# Side-chain substitutions in a minibinder against 8-oxo-dGTP diphosphatase

The target is a bacterial 8-oxo-dGTP diphosphatase, an enzyme that hydrolyzes an oxidized nucleotide. The site consists of an exposed strand, the helices flanking it and a segment near the N-terminus. A 70-residue minibinder pairs its fourth strand with that target strand through backbone hydrogen bonds. All structures and outcomes here are computed, and none has been tested by experiment.

Target sequence: MPSTEASKAIINPTTIAEDHIHVVAAIIWSNPLRQQFLISQRQKGKHLEDYWEFPGGKLEKKESPWQCLQRELREEVNILPNRASPFMQVYYRYPERNILLDTWLVDEYEGEIKAREQQAIMWIDITQADDYRFPPADIPIIEAIRNSGKAGT

Starting binder: MRIELGEPLEEVEFKYGDKTYRLVAYQSSSEDGERYVYLVFNEDGEPVALIRGYRELSLSRIKRLRERQQ

In silico complex, binder last:
């Protein structure tokens, strides 16, 4: 409940997602026209095996989100990002744990996209996104991409 | 970190799984170019998600999320 003593309501996202796990994820485009972005699915037979997600992983101790992005993308999809910018943050409260899904737009990278952890990977355009299931925290990211409306921007 | 919420601008109701949620868009008071902050409330009125960033959500698309669960 926001305090009535403030000029406007003030909220701390960590009260929604107390003790959250900080996950860094990436929107990676197939070309400069931003026609397709990369999604991945963890190994078959795992929990949520039908769900897709953006590449990324848990932020480690003393690591910046940028460092995490570099480490995770090299480990998972064989690239080294050169330029990235914040896109959207989703604080989400699960019954068992809370997360911060910290999604970055990868503007430039080196290397050739290649699955390195036996995960499935796929390029999709935004019109195909409804054909895939995403966890709740990822859905706002998908909808933000869709609402950008300006392909390639 | 503390976020100052501006005016509630627009809201939509949507279903996900067996539950009904309410997403409310607030004007952001941030000076860094963020225009909106979104809160998602469960049926008990408790906030269960907060979304912020430099992109807008299509509330008409969010309203249609329930179609994927049915």
């Amino acid at each position: 409940m926001p305090s009535t003593e403030a000029s406007k309501a003030i909220i701390n996202p960590t009260t929604i997602a107390e003790d959250h796990i900080h996950v860094v994820a990436a929107i990676i485009w197939s070309n400069p026209l931003r026609q397709q972005f990369l999604i991945s699915q963890r190994q078959k037979g795992k929990h949520l095996e039908d769900y897709w997600e953006f590449p990324g992983g848990k932020l480690e101790k003393k690591e910046s989100p940028w460092q995490c992005l570099q480490r995770e993308l090299r480990e998972e999809v064989n690239i080294l990002p050169n330029r990235a910018s914040p896109f959207m943050q989703v604080y989400y409260r699960y019954p068992e744990r809370n997360i911060l899904l910290d999604t970055w737009l990868v503007d430039e990278y080196e290397g050739e996209i290649k699955a390195r952890e036996q995960q499935a990977i796929m390029w999709i355009d935004i019109t195909q996104a409804d054909d895939y299931r995403f966890p709740p925290a990822d859905i706002p990211i998908i909808e933000a991409i869709r609402n950008s409306g300006k392909a390639g921007t | 970190m503390r976020i100052e919420l501006g005016e509630p601008l627009e809201e939509v109701e949507f279903k996900y799984g067996d539950k009904t949620y309410r997403l409310v868009a607030y004007q952001s008071s941030s000076e860094d170019g963020e225009r909106y902050v979104y809160l998602v409330f469960n049926e008990d009125g408790e906030p269960v998600a907060l979304i912020r960033g430099y992109r807008e959500l299509s509330l008409s698309r969010i309203k249609r999320l329930r179609e994927r669960q049915q």

Each round is compared with the reference, the best design up to that point. Substitutions are always in the binder.

## Round 1: I62L

I62, in the binder's helix, rests against target E143. Replacing it with leucine is predicted to be tolerated, and the reference stays. L62 only grazes E143, which suggests that a close fit here matters little.

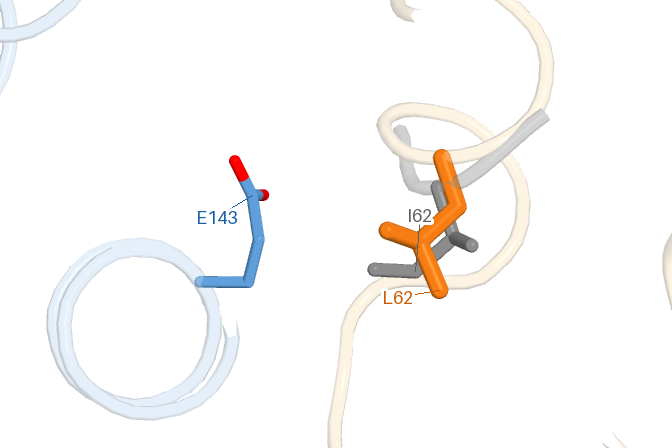
I62L beside target E143, with the old side chain gray, the new one orange and target residues blue. In every panel, a dashed line is a polar contact in that particular model; the discussion ignores those that don't recur across predictions.

## Round 2: R2A and L50D

R2 touches target I10. L50, on the pairing strand, contacts target I11, P13, I16 and Y91 and shares a backbone hydrogen bond with Y91.

The pair is predicted to be severely damaging and is discarded. The binder can no longer be placed reliably. Burying a charged aspartate among nonpolar groups is a likely cause, although R2A may contribute.

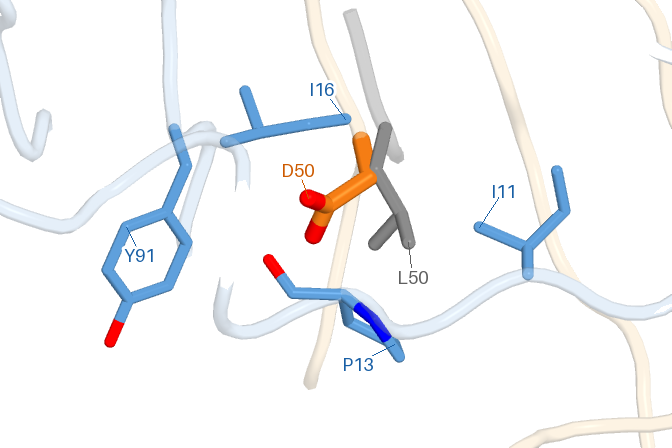
L50D with target I11, P13, I16 and Y91.

## Round 3: M1Y

M1 lies against target Y91. With tyrosine in its place, predicted binding is reduced, so methionine stays. Y1 only brushes target T14 and A17, and binder L5 loses its backbone hydrogen bond to target A9. The bulky ring may displace the binder's N-terminal segment.

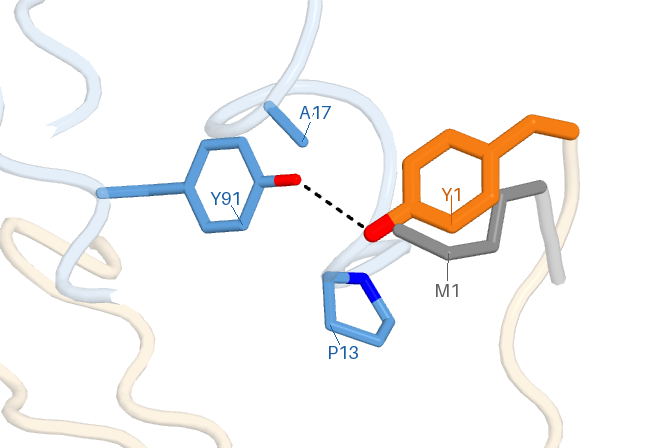
M1Y with target P13, A17 and Y91.

## Round 4: I3V and Q69S

I3 touches target P13 and forms a backbone hydrogen bond with target I11, while Q69 has no lasting contact. Together the substitutions are computed to be favorable, and this design becomes the reference.

V3 loses its hold on the target, and S69 just reaches target R133. The binder resettles, giving up several N-terminal contacts while bringing L39 against target P13 and Y54 against target F87 and M88. The new placement may explain the gain, but neither substitution can be credited alone.

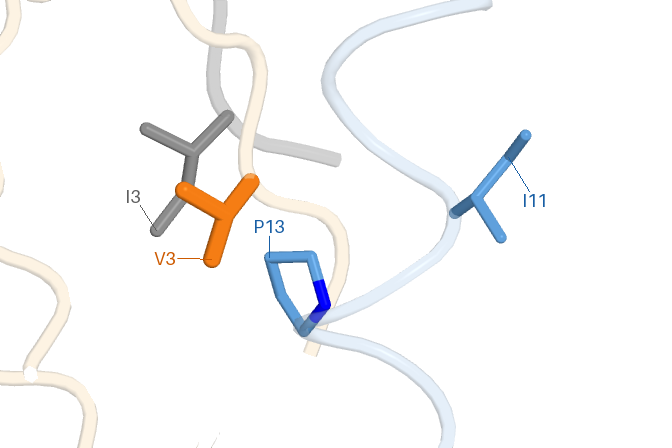
I3V with target I11 and P13.

## Round 5: N42Y

N42, in a loop, makes glancing contact with target R93. Tyrosine here is predicted to impair binding and is not kept.

Y42 finds no stable partner, and the binder moves. Its F14, Y21 and F41 meet target I139, but the L39 and L50 side chains leave target P13 and Y91, respectively. The cost therefore seems indirect.

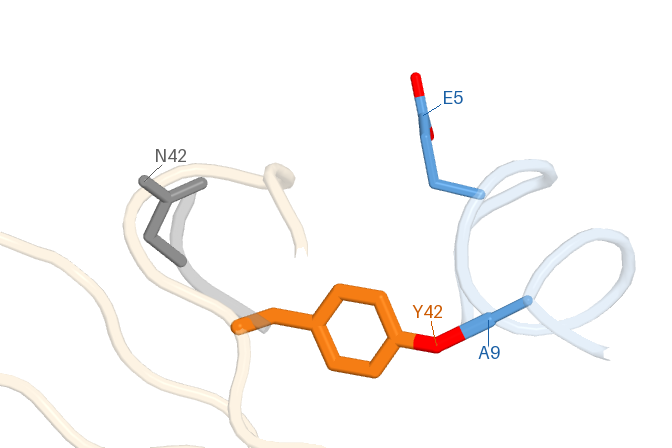
N42Y with target E5 and A9, the old binder superimposed on the new pose.

## Round 6: L39G and L50F

L39 contacts target P13, and L50 contacts target I16 and Y91. The modelled interaction gets much weaker, and both leucines are retained.

G39 has no side chain to reach P13. F50 keeps the backbone bond to Y91, but in the repositioned binder its ring lies against target I11 and I16. Lost packing, a more flexible strand or an oversized ring could each be responsible.

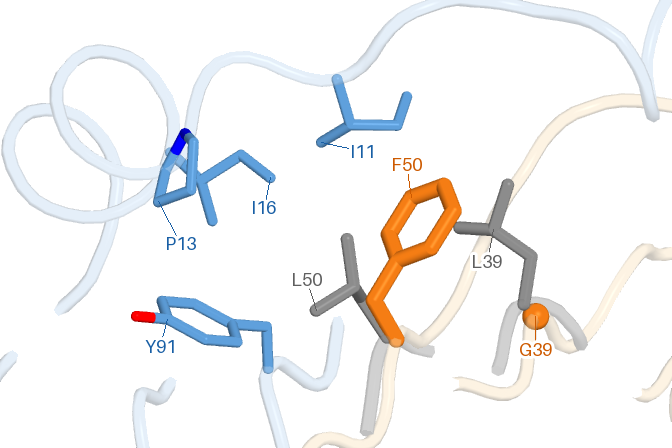
L50F and L39G with target I11, P13, I16 and Y91.

## Round 7: M1A and I51L

M1 touches target Y91, while I51 sits among target M88, V90 and P140. The combination is computed to be strongly unfavorable and is dropped.

A1 makes no lasting contact, and L51 keeps the same neighbors. Binder L57 takes over from Y54 at target M88 and A144. These changes hardly explain so large a loss. Isoleucine's β-branched shape may suit the strand better, but its role is not isolated.

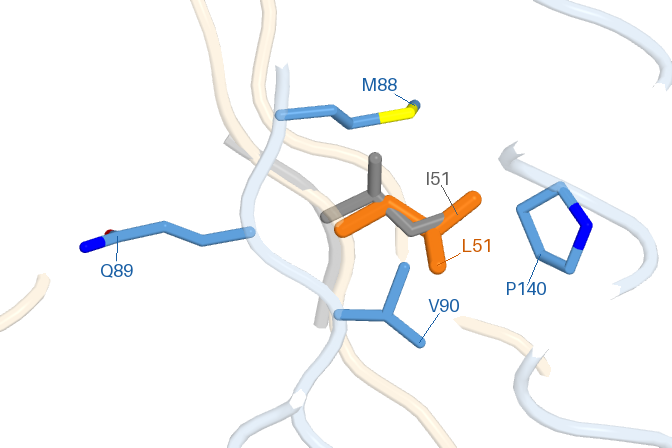
I51L with target M88, Q89, V90 and P140.

## Round 8: E34Y

E34 is a loop residue with no consistent target partner. Tyrosine is predicted to be advantageous and enters the reference.

Y34 lies across target P86, M88 and Q89. As the binder adjusts, R52 gains a hydrogen bond to target Q89, and Y54 trades contacts with target M88 and A144 for contact with P86 and a backbone bond to F87. The new ring probably helps by covering a largely nonpolar patch poorly suited to glutamate.

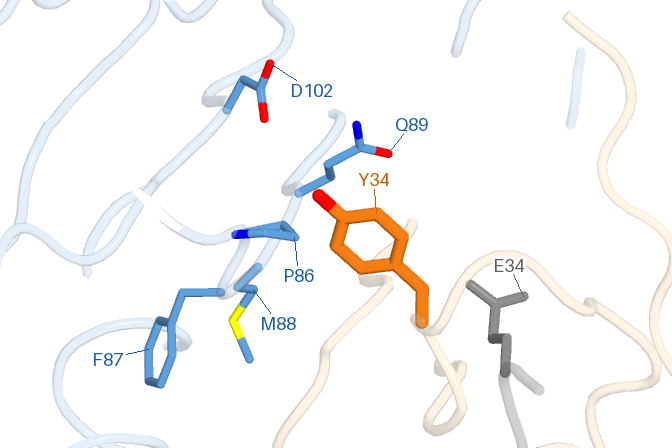
E34Y with target P86, F87, M88, Q89 and D102.

## Round 9: M1L and R61D

M1 now skims target T14, A17 and Y91. R61 forms a salt bridge with target E143 but also lies against the positively charged target R146. Predicted binding is unchanged, and the reference stands.

L1 contacts Y91. D61 pairs with target K150 while sitting near the negatively charged E143, so one mix of attraction and repulsion appears to replace another.

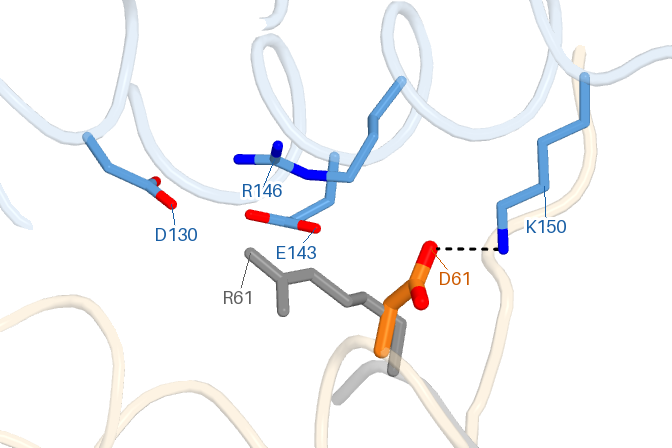
R61D with target D130, E143, R146 and K150.

## Round 10: R61D

Here the charge of R61, beside target E143 and R146, is reversed with no other change. The substitution is predicted to be tolerated but is not adopted. D61 again bridges to target K150, supporting the idea that this mixed-charge surface accommodates either sign.

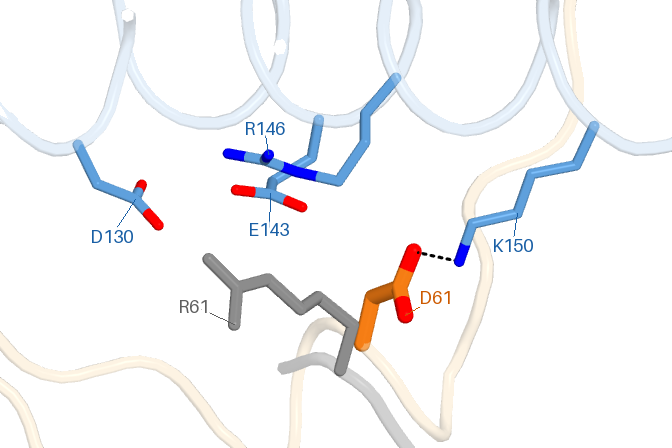
R61D among target D130, E143, R146 and K150.

## Round 11: Y34W and R61M

Y34 covers target P86, M88 and Q89, and R61 pairs with target E143. Predicted binding is sharply reduced, so neither substitution is kept.

W34 retains the tyrosine's partners and adds target F87. M61 touches target R146 without a salt bridge, and binder L50 loses target I16. The larger ring may disturb the fit, or position 61 may need the charge pairing that arginine and aspartate both supply.

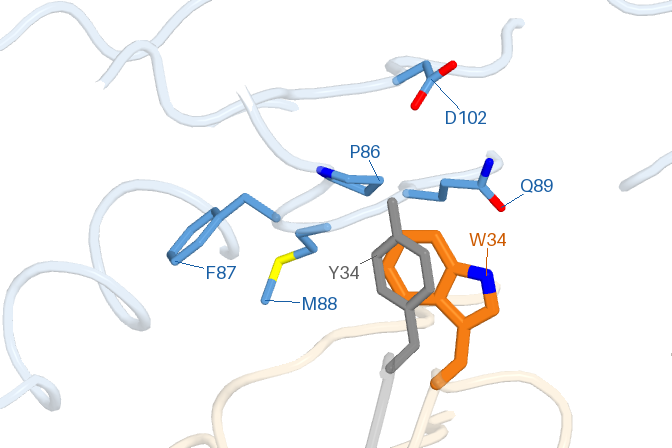
Y34W with target P86, F87, M88, Q89 and D102.

## Round 12: L5I and R55S

L5 grazes target P13. R55 contacts target F87 and T153, hydrogen-bonds to target S148 and lies near the like-charged target R34. The pair is computed to be neutral, leaving the reference in place.

S55 keeps only the F87 contact. I5 meets target A9 and I11, and binder R2 and V3 regain contacts, while L39 leaves target P13. Gains and losses may cancel.

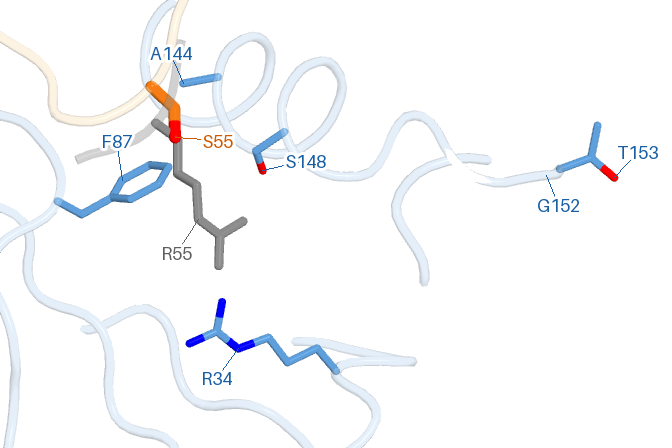
R55S with target R34, F87, A144, S148, G152 and T153.

## Round 13: Y54F

Y54 rests on target P86 and F87, with a backbone bond to the latter. Removing its hydroxyl leaves predicted binding unchanged, and tyrosine stays. F54 makes the same contacts, so the hydroxyl seems dispensable.

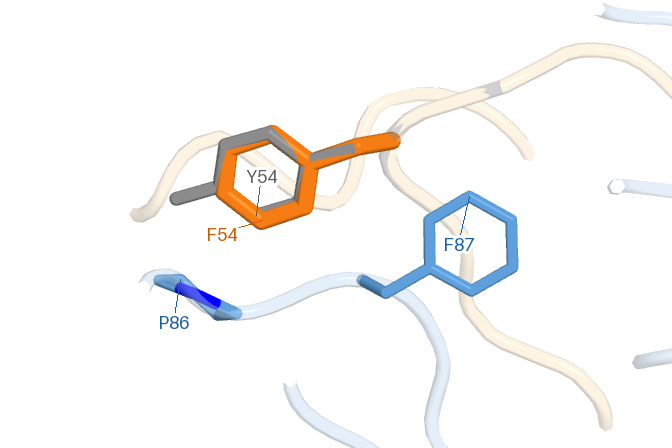
Y54F with target P86 and F87.

## Round 14: M1L

M1 lightly touches target T14, A17 and Y91. Leucine alone is predicted to be tolerated, without replacing the reference. L1 only skims T14 and A17, consistent with a peripheral role in this pose.

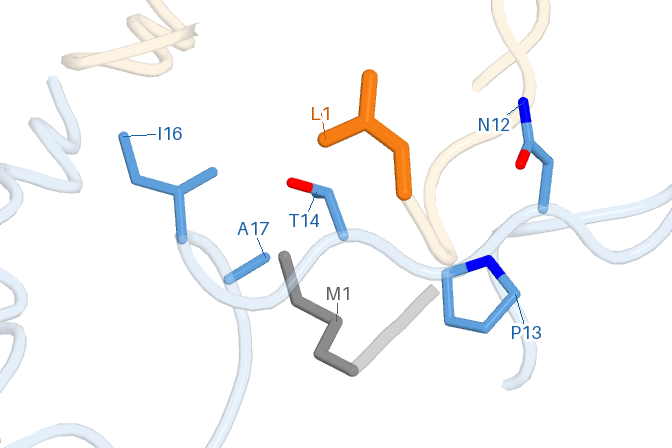
M1L with target N12, P13, T14, I16 and A17, the old binder superimposed on the new pose.

## Round 15: Y54F and E56P

Y54 contacts target P86 and F87, and the backbone of E56 hydrogen-bonds to target N147. The modelled interaction stays about as strong, and the reference holds.

F54 and P56 preserve these contacts, although binder R55 leaves F87. Proline probably fits because the N147 bond does not require the glutamate side chain.

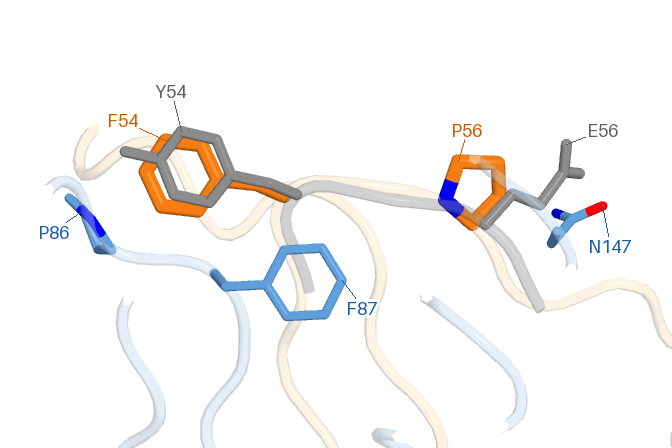
Y54F and E56P with target P86, F87 and N147.

## Round 16: Y54W and S69H

Y54 lies against target P86 and F87, whereas S69 now has no stable contact. The substitutions are computed to be neutral and are not carried forward. W54 preserves the packing and backbone bond, and H69 reaches target R133. Position 54 appears to have room for different aromatic rings.

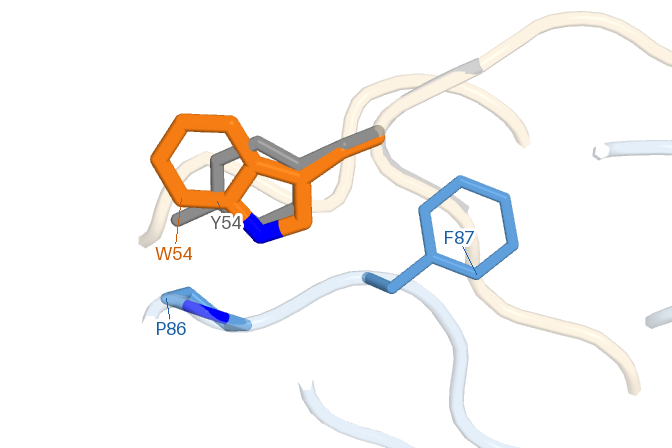
Y54W with target P86 and F87.

## The design with I3V, E34Y and Q69S

The best design comes from round 8. Its predicted binding is greatly improved over the start, and its interface is modelled with confidence.

Final binder: MRVELGEPLEEVEFKYGDKTYRLVAYQSSSEDGYRYVYLVFNEDGEPVALIRGYRELSLSRIKRLRERSQ

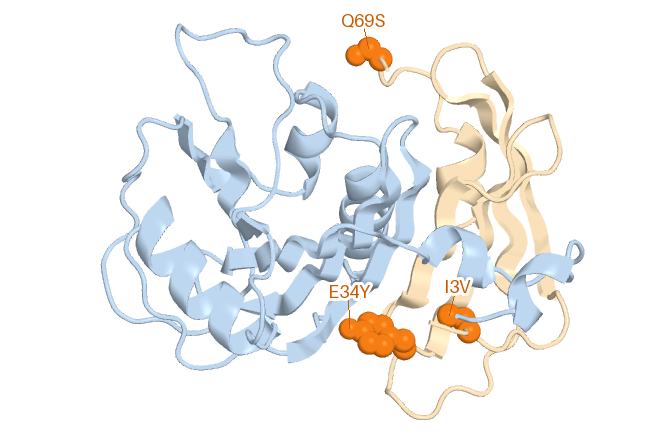
The final complex, with the target pale blue, the binder pale orange and side chains that differ from the start as orange spheres.

## What the predictions favor

The predictions favor a binder whose backbone at positions 48, 50, 52 and 54 pairs with target R93, Y91, Q89 and F87. Aliphatic side chains flank this pairing: L50 against target I16 and Y91, I51 against target M88, V90 and P140, and L39 against target P13. Tyrosine at binder position 34, covering target P86, M88 and Q89, gives the only predicted gain traced to a single substitution.

The edges are more permissive. Binder position 54 accepts tyrosine, phenylalanine or tryptophan, position 62 isoleucine or leucine, and position 61 arginine or aspartate.

The predictions disfavor tyrosine at binder positions 1 and 42. They also argue for caution with aspartate or phenylalanine at 50, glycine at 39, leucine at 51, and tryptophan at 34 combined with methionine at 61, although each of these large losses comes from a pair of substitutions.